# A nanobody against a DUF6988 family protein

The target is a DUF6988 family protein from Gammaproteobacteria.

Target sequence: MKIVFDTKEYLEKAWDIVEQINIDGSIATQLKGAMLYSTLNICDAMQLLIQKSNFVSANILFRSMLEYLFRAYWLNRIASDEEVLETIKEDNWPKTKSLHQLISGKNQLIDLLAREKIKIQDILNSYTHGGAQNPLAQLGSGRHIEPNIPESEITYLLTMVQLNIYIILFEMAHLSGSNELEIEIEIEIMKIVDEVMDVNIIERS

Starting nanobody, numbered sequentially rather than by an antibody scheme: EVQLVESGGGVVQPGGSLRLSCVASRITSRPNSIAWYRQTPGNQRDWLATIDYEDYALYADSVKGRFTVSRDNAKNTVYLQMNSLRPEDTALYYCRDFLYFYWGQGTLVTVSS

Folding the sequences together gives this model.
Amino acid sequence: MKIVFDTKEYLEKAWDIVEQINIDGSIATQLKGAMLYSTLNICDAMQLLIQKSNFVSANILFRSMLEYLFRAYWLNRIASDEEVLETIKEDNWPKTKSLHQLISGKNQLIDLLAREKIKIQDILNSYTHGGAQNPLAQLGSGRHIEPNIPESEITYLLTMVQLNIYIILFEMAHLSGSNELEIEIEIEIMKIVDEVMDVNIIERS
Amino acid sequence: EVQLVESGGGVVQPGGSLRLSCVASRITSRPNSIAWYRQTPGNQRDWLATIDYEDYALYADSVKGRFTVSRDNAKNTVYLQMNSLRPEDTALYYCRDFLYFYWGQGTLVTVSS
Repeated sequence: MKIVFDTKEYLEKAWDIVEQINIDGSIATQLKGAMLYSTLNICDAMQLLIQKSNFVSANILFRSMLEYLFRAYWLNRIASDEEVLETIKEDNWPKTKSLHQLISGKNQLIDLLAREKIKIQDILNSYTHGGAQNPLAQLGSGRHIEPNIPESEITYLLTMVQLNIYIILFEMAHLSGSNELEIEIEIEIMKIVDEVMDVNIIERS
Repeated sequence: EVQLVESGGGVVQPGGSLRLSCVASRITSRPNSIAWYRQTPGNQRDWLATIDYEDYALYADSVKGRFTVSRDNAKNTVYLQMNSLRPEDTALYYCRDFLYFYWGQGTLVTVSS
């Protein structure tokens, strides 16, 4: 599938950009960067798992990828420096409902991802908690046990990964203070958004 | 519903100038990053210029030195000043807010003698 190679290429570009970004500043600023970096690692892991046909593990990570992104966004755009330090020190994050409310209406890509998470919450819980979605993903069409999911689900997962990658990069560019890098990443984000909207991968609401 | 409305297109001779305007029909946050694109029939939209929330501007090589993007915060308007227009600048021109997915109708620029 072309999207598997496209997502790998996006990750390679993303890591090259991250190597060039310098996030200097307060401890709070460095912790914001570290959370974004950790979220990018999850995106990388999901692409690799999908490339290796480990779809069950990729689906398990999908909930974590979205949760990390939303927490990183809250830290970077909404939390005060005091809140950043306290949250990391005490491991005391806003609860999921509160987090979604706090980040709502700030960024249309974030709102899109939050809506998608809500739409598929039962599926995400089933994968994360070892429910029925795990064994069903092992059943092939011919009654064989093999890693198999529809190409549409692979496309969906990797589209979500691509959106996460570019939000992370945009947030890291913002932390670095580089207006040029932010604009360059904006251009790339809008190409992905146009591709997503043209092929109806994500239903327009 | 948030919409950006493009205007200021028209017919102009080679070497002429036009100023396009991009106005938000509803304003939810400011300042925003606003980008200009253009499209010819059968082709993808090409990025031309962006002005970010701090008034930093970046240009595509094809228009650098001829086009200037600017913002008037009092009027909630972003402008594209196009100078030294060429026949190959003939296209439908769009503006886009980074935070909004949808394209407007655009404003047509025709450069011909």

All structures and effects on binding are computed from predicted complexes, and none is measured.

## Step 1: T50S/E54F

T50S/E54F gives a large predicted loss in affinity. In the starting binder's CDR2, Thr50 packs against target Ile183 and Glu54 hydrogen-bonds to target Asn179. Serine lacks threonine's methyl group, and phenylalanine cannot form that bond. Either change could matter, but the variant has no reliable pose to inspect.

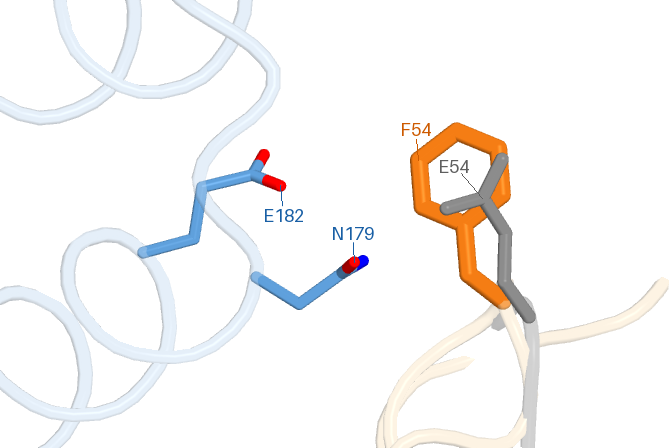
E54F overlaid on the earlier pose near target Asn179 and Glu182, with the old side chain gray, the new one orange and target residues blue. Each close-up shows one of several predicted models, with close polar atoms joined by dashes; only those that persist from model to model count as bonds in the text.

## Step 2: Y53M/Y102F

The modeled complex suggests that Y53M/Y102F loosens binding relative to the running best, still the starting design. In CDR2, Tyr53 hydrogen-bonds to target His174 and Glu182, whereas methionine finds no stable partner. In CDR3, Phe102 gains packing against target Ile202 and Glu203, where tyrosine had no lasting contact. That gain may be outweighed in CDR2, where Asp52 also leaves target Ile183.

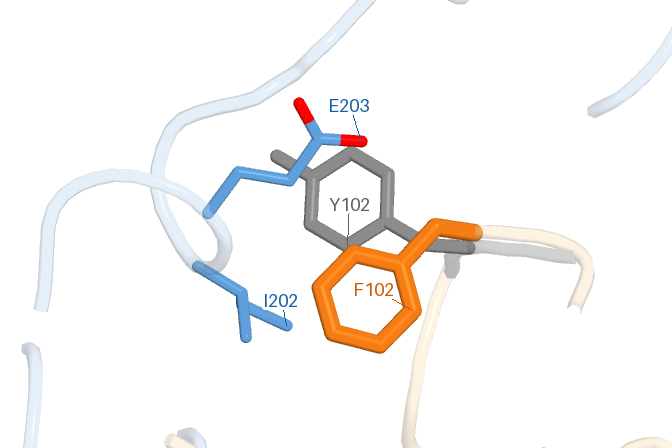
Y102F beside target Ile202 and Glu203, with the old binder overlaid on the new pose.

## Step 3: L58M/Y102L

With L58M/Y102L in place, the binder is predicted to fall far below the running best. Met58 in CDR2 touches target Glu180 and Ile183 just as leucine does, and position 102 remains unengaged. The pose shifts, however, and binder Tyr53 loses its bond to target Glu182. The mutated residues' own contacts do not explain so large a drop.

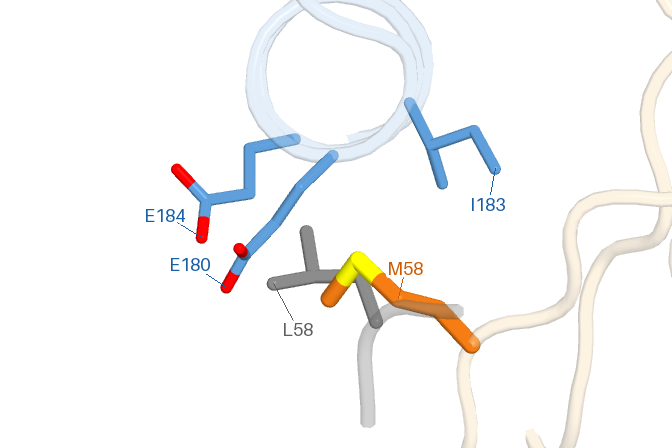
L58M near target Glu180, Ile183 and Glu184.

## Step 4: E54K/F101Y

According to the model, E54K/F101Y likely diminishes binding. Lys54 only grazes target Asn179, giving up glutamate's hydrogen bond, and binder Asp52 and Tyr53 lose their bonds to target Asn179 and Glu182. In CDR3, Phe101 lies against target Gln108, Leu109, Val193 and Met197; tyrosine keeps Val193 but otherwise moves to Tyr166, Met190 and Val199. Both the thinner polar network and a hydroxyl in largely nonpolar surroundings could contribute.

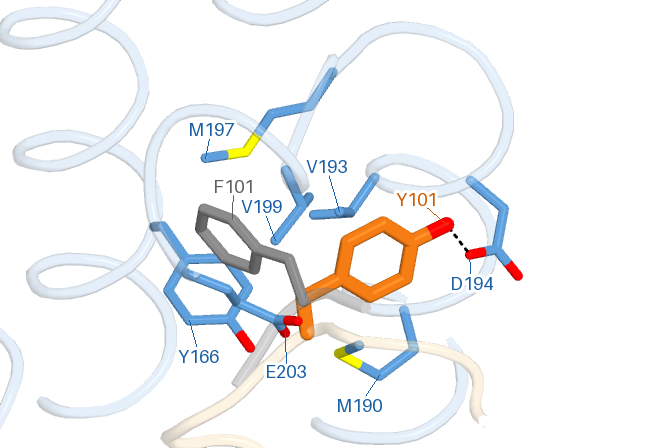
F101Y near target Tyr166, Met190, Val193 and Val199, with the old binder overlaid on the new pose.

## Step 5: S33L/L58Y

For S33L/L58Y, the prediction is a steep loss in affinity. Leucine removes the CDR1 hydroxyl that bonds to target Glu186, while tyrosine puts a larger ring where Leu58 meets target Glu180 and Ile183. Crowding is plausible, though no dependable pose emerges to show it.

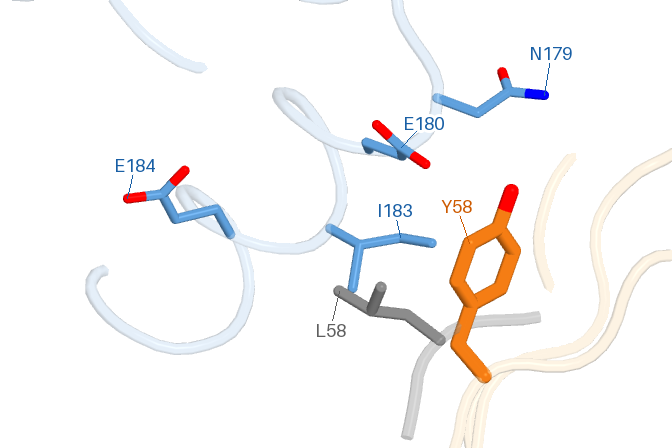
L58Y near target Asn179, Glu180, Ile183 and Glu184.

## Step 6: D52N/Y56F

Modeling suggests that D52N/Y56F tightens binding, and it becomes the running best. In CDR2, Asp52 sits close to target Glu182, pairing two negative charges. Asparagine removes that charge while retaining the hydrogen bond to target Asn179 and the packing against Ile183. Phe56 covers target Asn179, Glu180 and Ile183 as tyrosine does. Relief of repulsion is a plausible explanation, although neither mutation is tested alone.

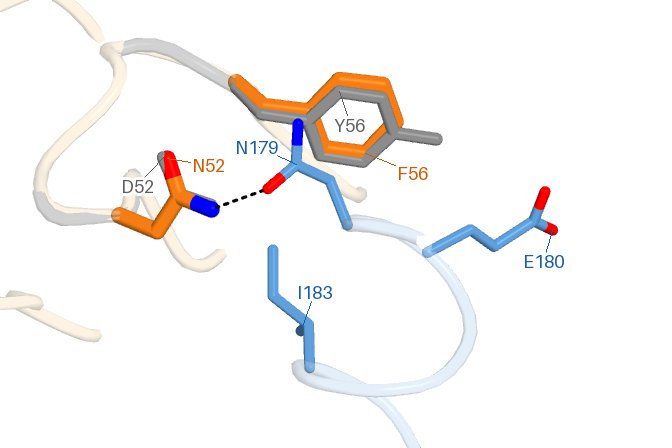
D52N/Y56F beside target Asn179, Glu180 and Ile183, with the old binder overlaid on the new pose.

## Step 7: L99N/F101L

Carrying L99N/F101L, the binder is predicted to outperform the running best, and both mutations join D52N/Y56F. In CDR3, Leu99 only brushes the target, whereas Asn99 packs against target Asn107 and hydrogen-bonds to it. Phe101, in the pose from step 6, contacts target Leu163, Tyr166, Met197, Val199 and Ile202. Leucine trades Tyr166 and Met197 for Leu109, settling among aliphatic side chains.

Elsewhere, binder Arg96 exchanges its salt bridge to target Asp194 and its packing on Met190 for a hydrogen bond to Tyr166. Framework Trp47 also reaches target Ile183. The gain may reflect this rearrangement as a whole.

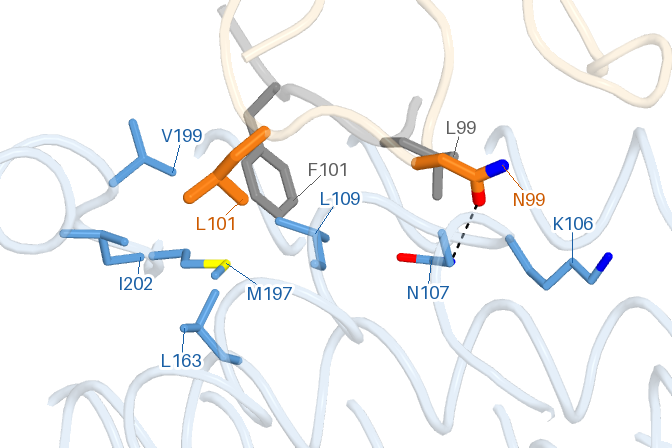
L99N/F101L among target Asn107, Leu109, Leu163, Val199 and Ile202.

## Step 8: R96S/L101N

The model indicates that R96S/L101N likely weakens binding. The short Ser96 loses the bond to target Tyr166 and scarcely reaches Met190. Polar Asn101 leaves the aliphatic patch for target Gln108. The pose shifts, and binder Phe98 moves its backbone hydrogen bond from target Tyr166 to Gln108. The new contacts apparently fail to replace the old anchoring.

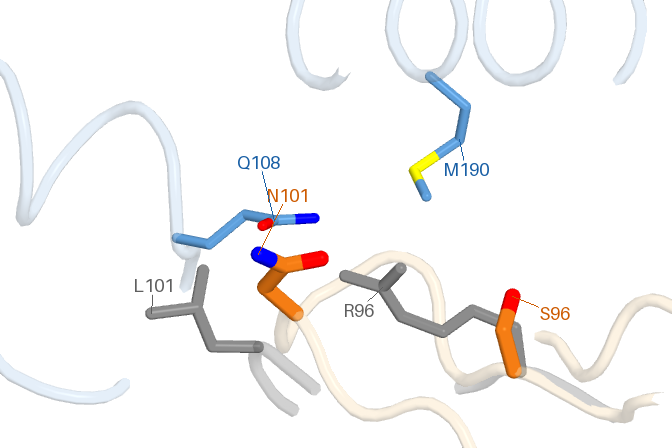
R96S/L101N near target Gln108 and Met190, with the old binder overlaid on the new pose.

## Step 9: F98V/L101F

F98V/L101F shows a computed loss in affinity. In CDR3, Val98 keeps the backbone bond to target Tyr166 and the contact with Phe170, but lacks the ring's reach to Glu186 and Met190. Phe101 retains leucine's partners and adds target Tyr166, Val193 and Met197. Broader contact at 101 thus does not ensure a better design, perhaps because packing is lost at 98.

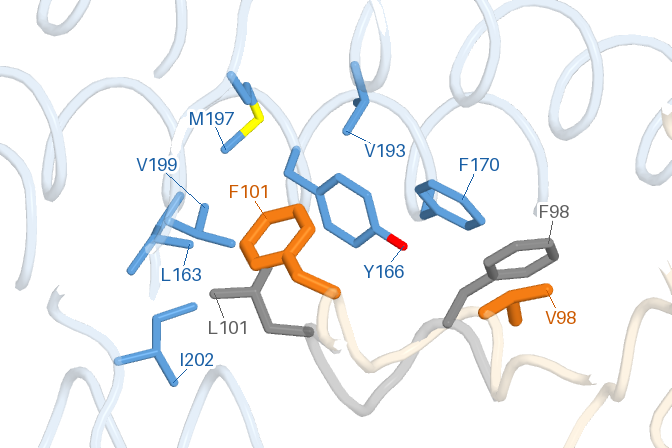
F98V/L101F near target Leu163, Tyr166, Phe170, Val193 and Met197.

## Step 10: Y53L/N99T

The modeled complex suggests that Y53L/N99T leaves binding about the same, so the running best stands. Leu53 gives up the bonds to target His174 and Glu182, and Thr99 rests against target Asn107 without bonding to it. The contacts do not explain this tolerance, but it argues against treating these hydrogen bonds as essential, and against blaming step 2 on the loss of Tyr53's bonds alone.

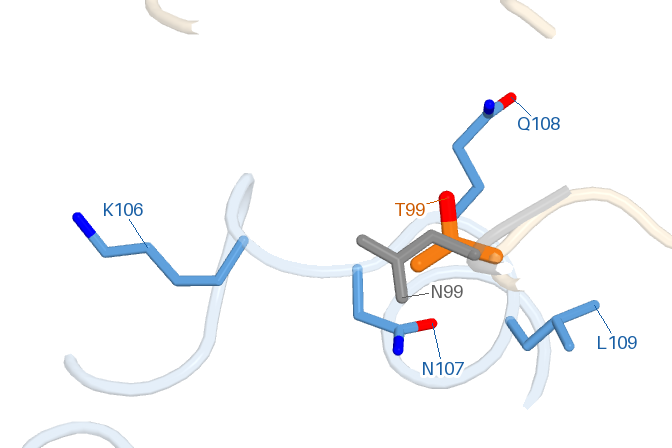
N99T near target Lys106, Asn107, Gln108 and Leu109.

## Step 11: T50N/Y100F

With T50N/Y100F, the binder is expected to underperform the running best by a wide margin. Asn50 keeps its contact with target Ile183 and adds a hydrogen bond to Glu186, while Phe100 in CDR3 meets target Gln108 as tyrosine does. However, binder Arg96 returns to target Asp194, and both it and the Phe98 backbone lose their bonds to target Tyr166. Together with step 1, this suggests that threonine's branched shape may suit position 50, though neither step isolates it.

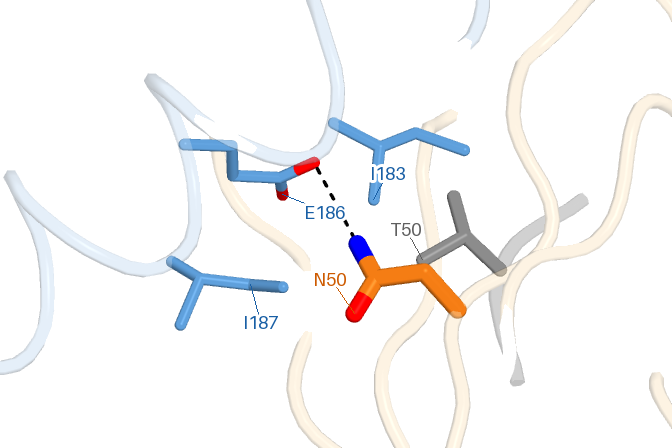
T50N beside target Ile183, Glu186 and Ile187.

## Step 12: N99K/Y100W

From the model, N99K/Y100W likely reduces binding. Lys99 replaces the bond to target Asn107 with a backbone-to-backbone bond to Gln108, and the larger Trp100 gains no partner beyond Gln108. Binder Arg96 again swaps target Tyr166 for Asp194, and Leu101 loses target Leu163. The bulkier pair may unsettle the seating of CDR3.

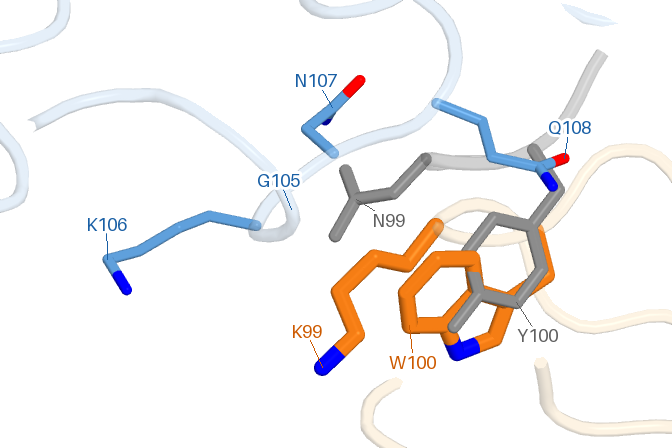
N99K/Y100W near target Gly105, Lys106, Asn107 and Gln108.

## Step 13: N99E/L101M

The calculation for N99E/L101M gives a loss in affinity. Glu99 merely skims the target loop around Asn107, forming no salt bridge with Lys106. Met101 keeps target Leu109 and Leu163 but exchanges Val199 and Ile202 for Tyr166 and Met197, and binder Arg96 loses its bond to target Tyr166. As in step 12, a long charged residue at 99 seems a poorer fit than a compact polar one.

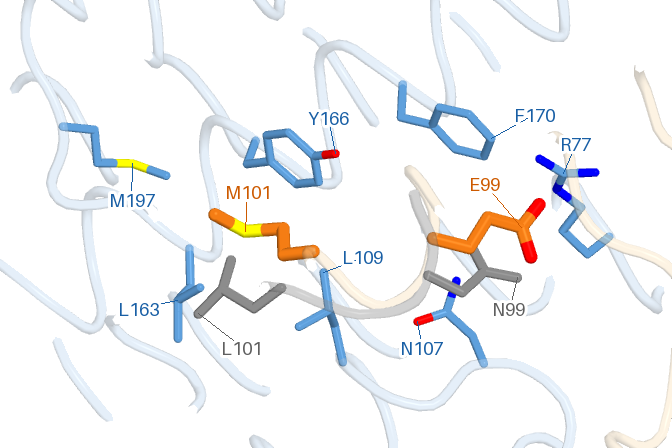
N99E/L101M near target Asn107, Leu109, Leu163, Tyr166 and Met197.

## Step 14: Y100D/L101R

Modeling suggests that Y100D/L101R greatly loosens binding. Asp100 trades packing on target Gln108 for a salt bridge with Arg204. Arg101 still touches target Leu109 and Ile202 but loses Leu163 and Val199, and binder Arg96 reverts to target Asp194. Bringing a charge to the hydrophobic patch may cost more than the salt bridges return.

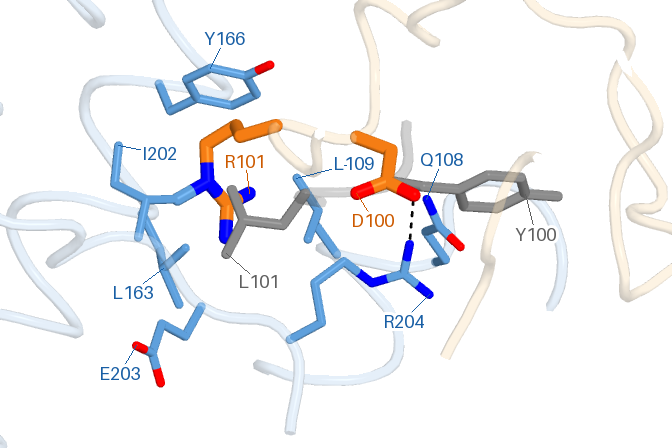
Y100D/L101R near target Gln108, Leu109, Leu163, Ile202 and Arg204.

## Step 15: Y53E/L58F

With Y53E/L58F in place, the binder is predicted to trail the running best badly. Glu53 loses tyrosine's hydrogen bonds and makes only glancing contact with target Arg77 and His174. Phe58 keeps target Ile183 but swaps Glu180 for Asn179. The pose shifts, and binder Glu54 and Phe56 both leave target Asn179. Since Leu53 is tolerated in step 10, the likelier causes are a new negative charge near target Glu182 or the ring at 58.

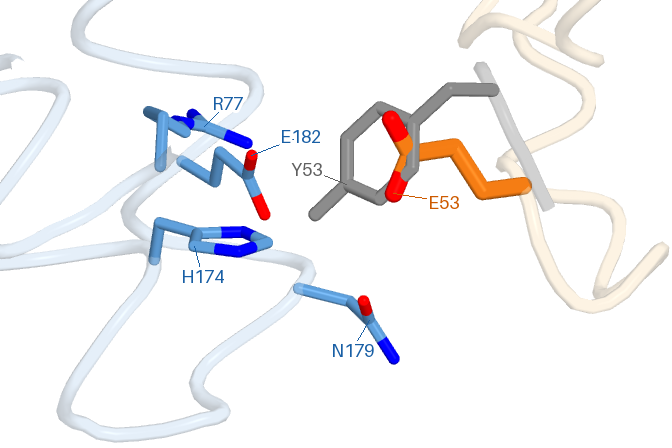
Y53E near target Arg77, His174, Asn179 and Glu182.

## The best design

The overall best is the design from step 7, D52N/Y56F/L99N/F101L. Its interface is confidently modeled, and it is predicted to bind far better than the starting nanobody.

Sequence: EVQLVESGGGVVQPGGSLRLSCVASRITSRPNSIAWYRQTPGNQRDWLATINYEDFALYADSVKGRFTVSRDNAKNTVYLQMNSLRPEDTALYYCRDFNYLYWGQGTLVTVSS

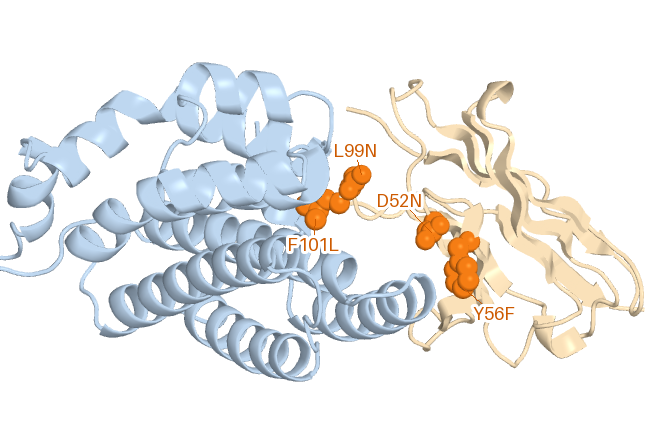
The whole final complex, with the target pale blue, the binder pale orange and side chains that differ from the start shown as orange spheres.

## What the target wants from a binder

The predictions favor two contact regions, although paired mutations leave each individual preference an inference.

On the target helix spanning Asn179 to Ile187, binder Trp47, Thr50, Phe56 and Leu58 gather around Ile183. Every variant replacing Thr50 or Leu58 fares far worse. Target Asn179 is best served by a neutral amide at binder position 52 and glutamate at 54. Tyr53 bonds to target His174 and Glu182, but appears replaceable by leucine, at least alongside Thr99.

In CDR3, the predictions favor leucine at 101 against target Leu109, Leu163, Val199 and Ile202, and an aromatic ring at 98 against Phe170 and Met190. Arg96 and the backbone of 98 bond to target Tyr166. Position 99 suits a small polar residue facing target Asn107, while Tyr100 rests on target Gln108 and Tyr102 on Val199 and Glu203.

The predictions disfavor acidic residues at 52 and 53, near target Glu182, as well as rings at 58, long charged residues at 99, and polar or charged residues at 101. They also caution against pursuing an extra hydrogen bond or salt bridge at the expense of existing packing.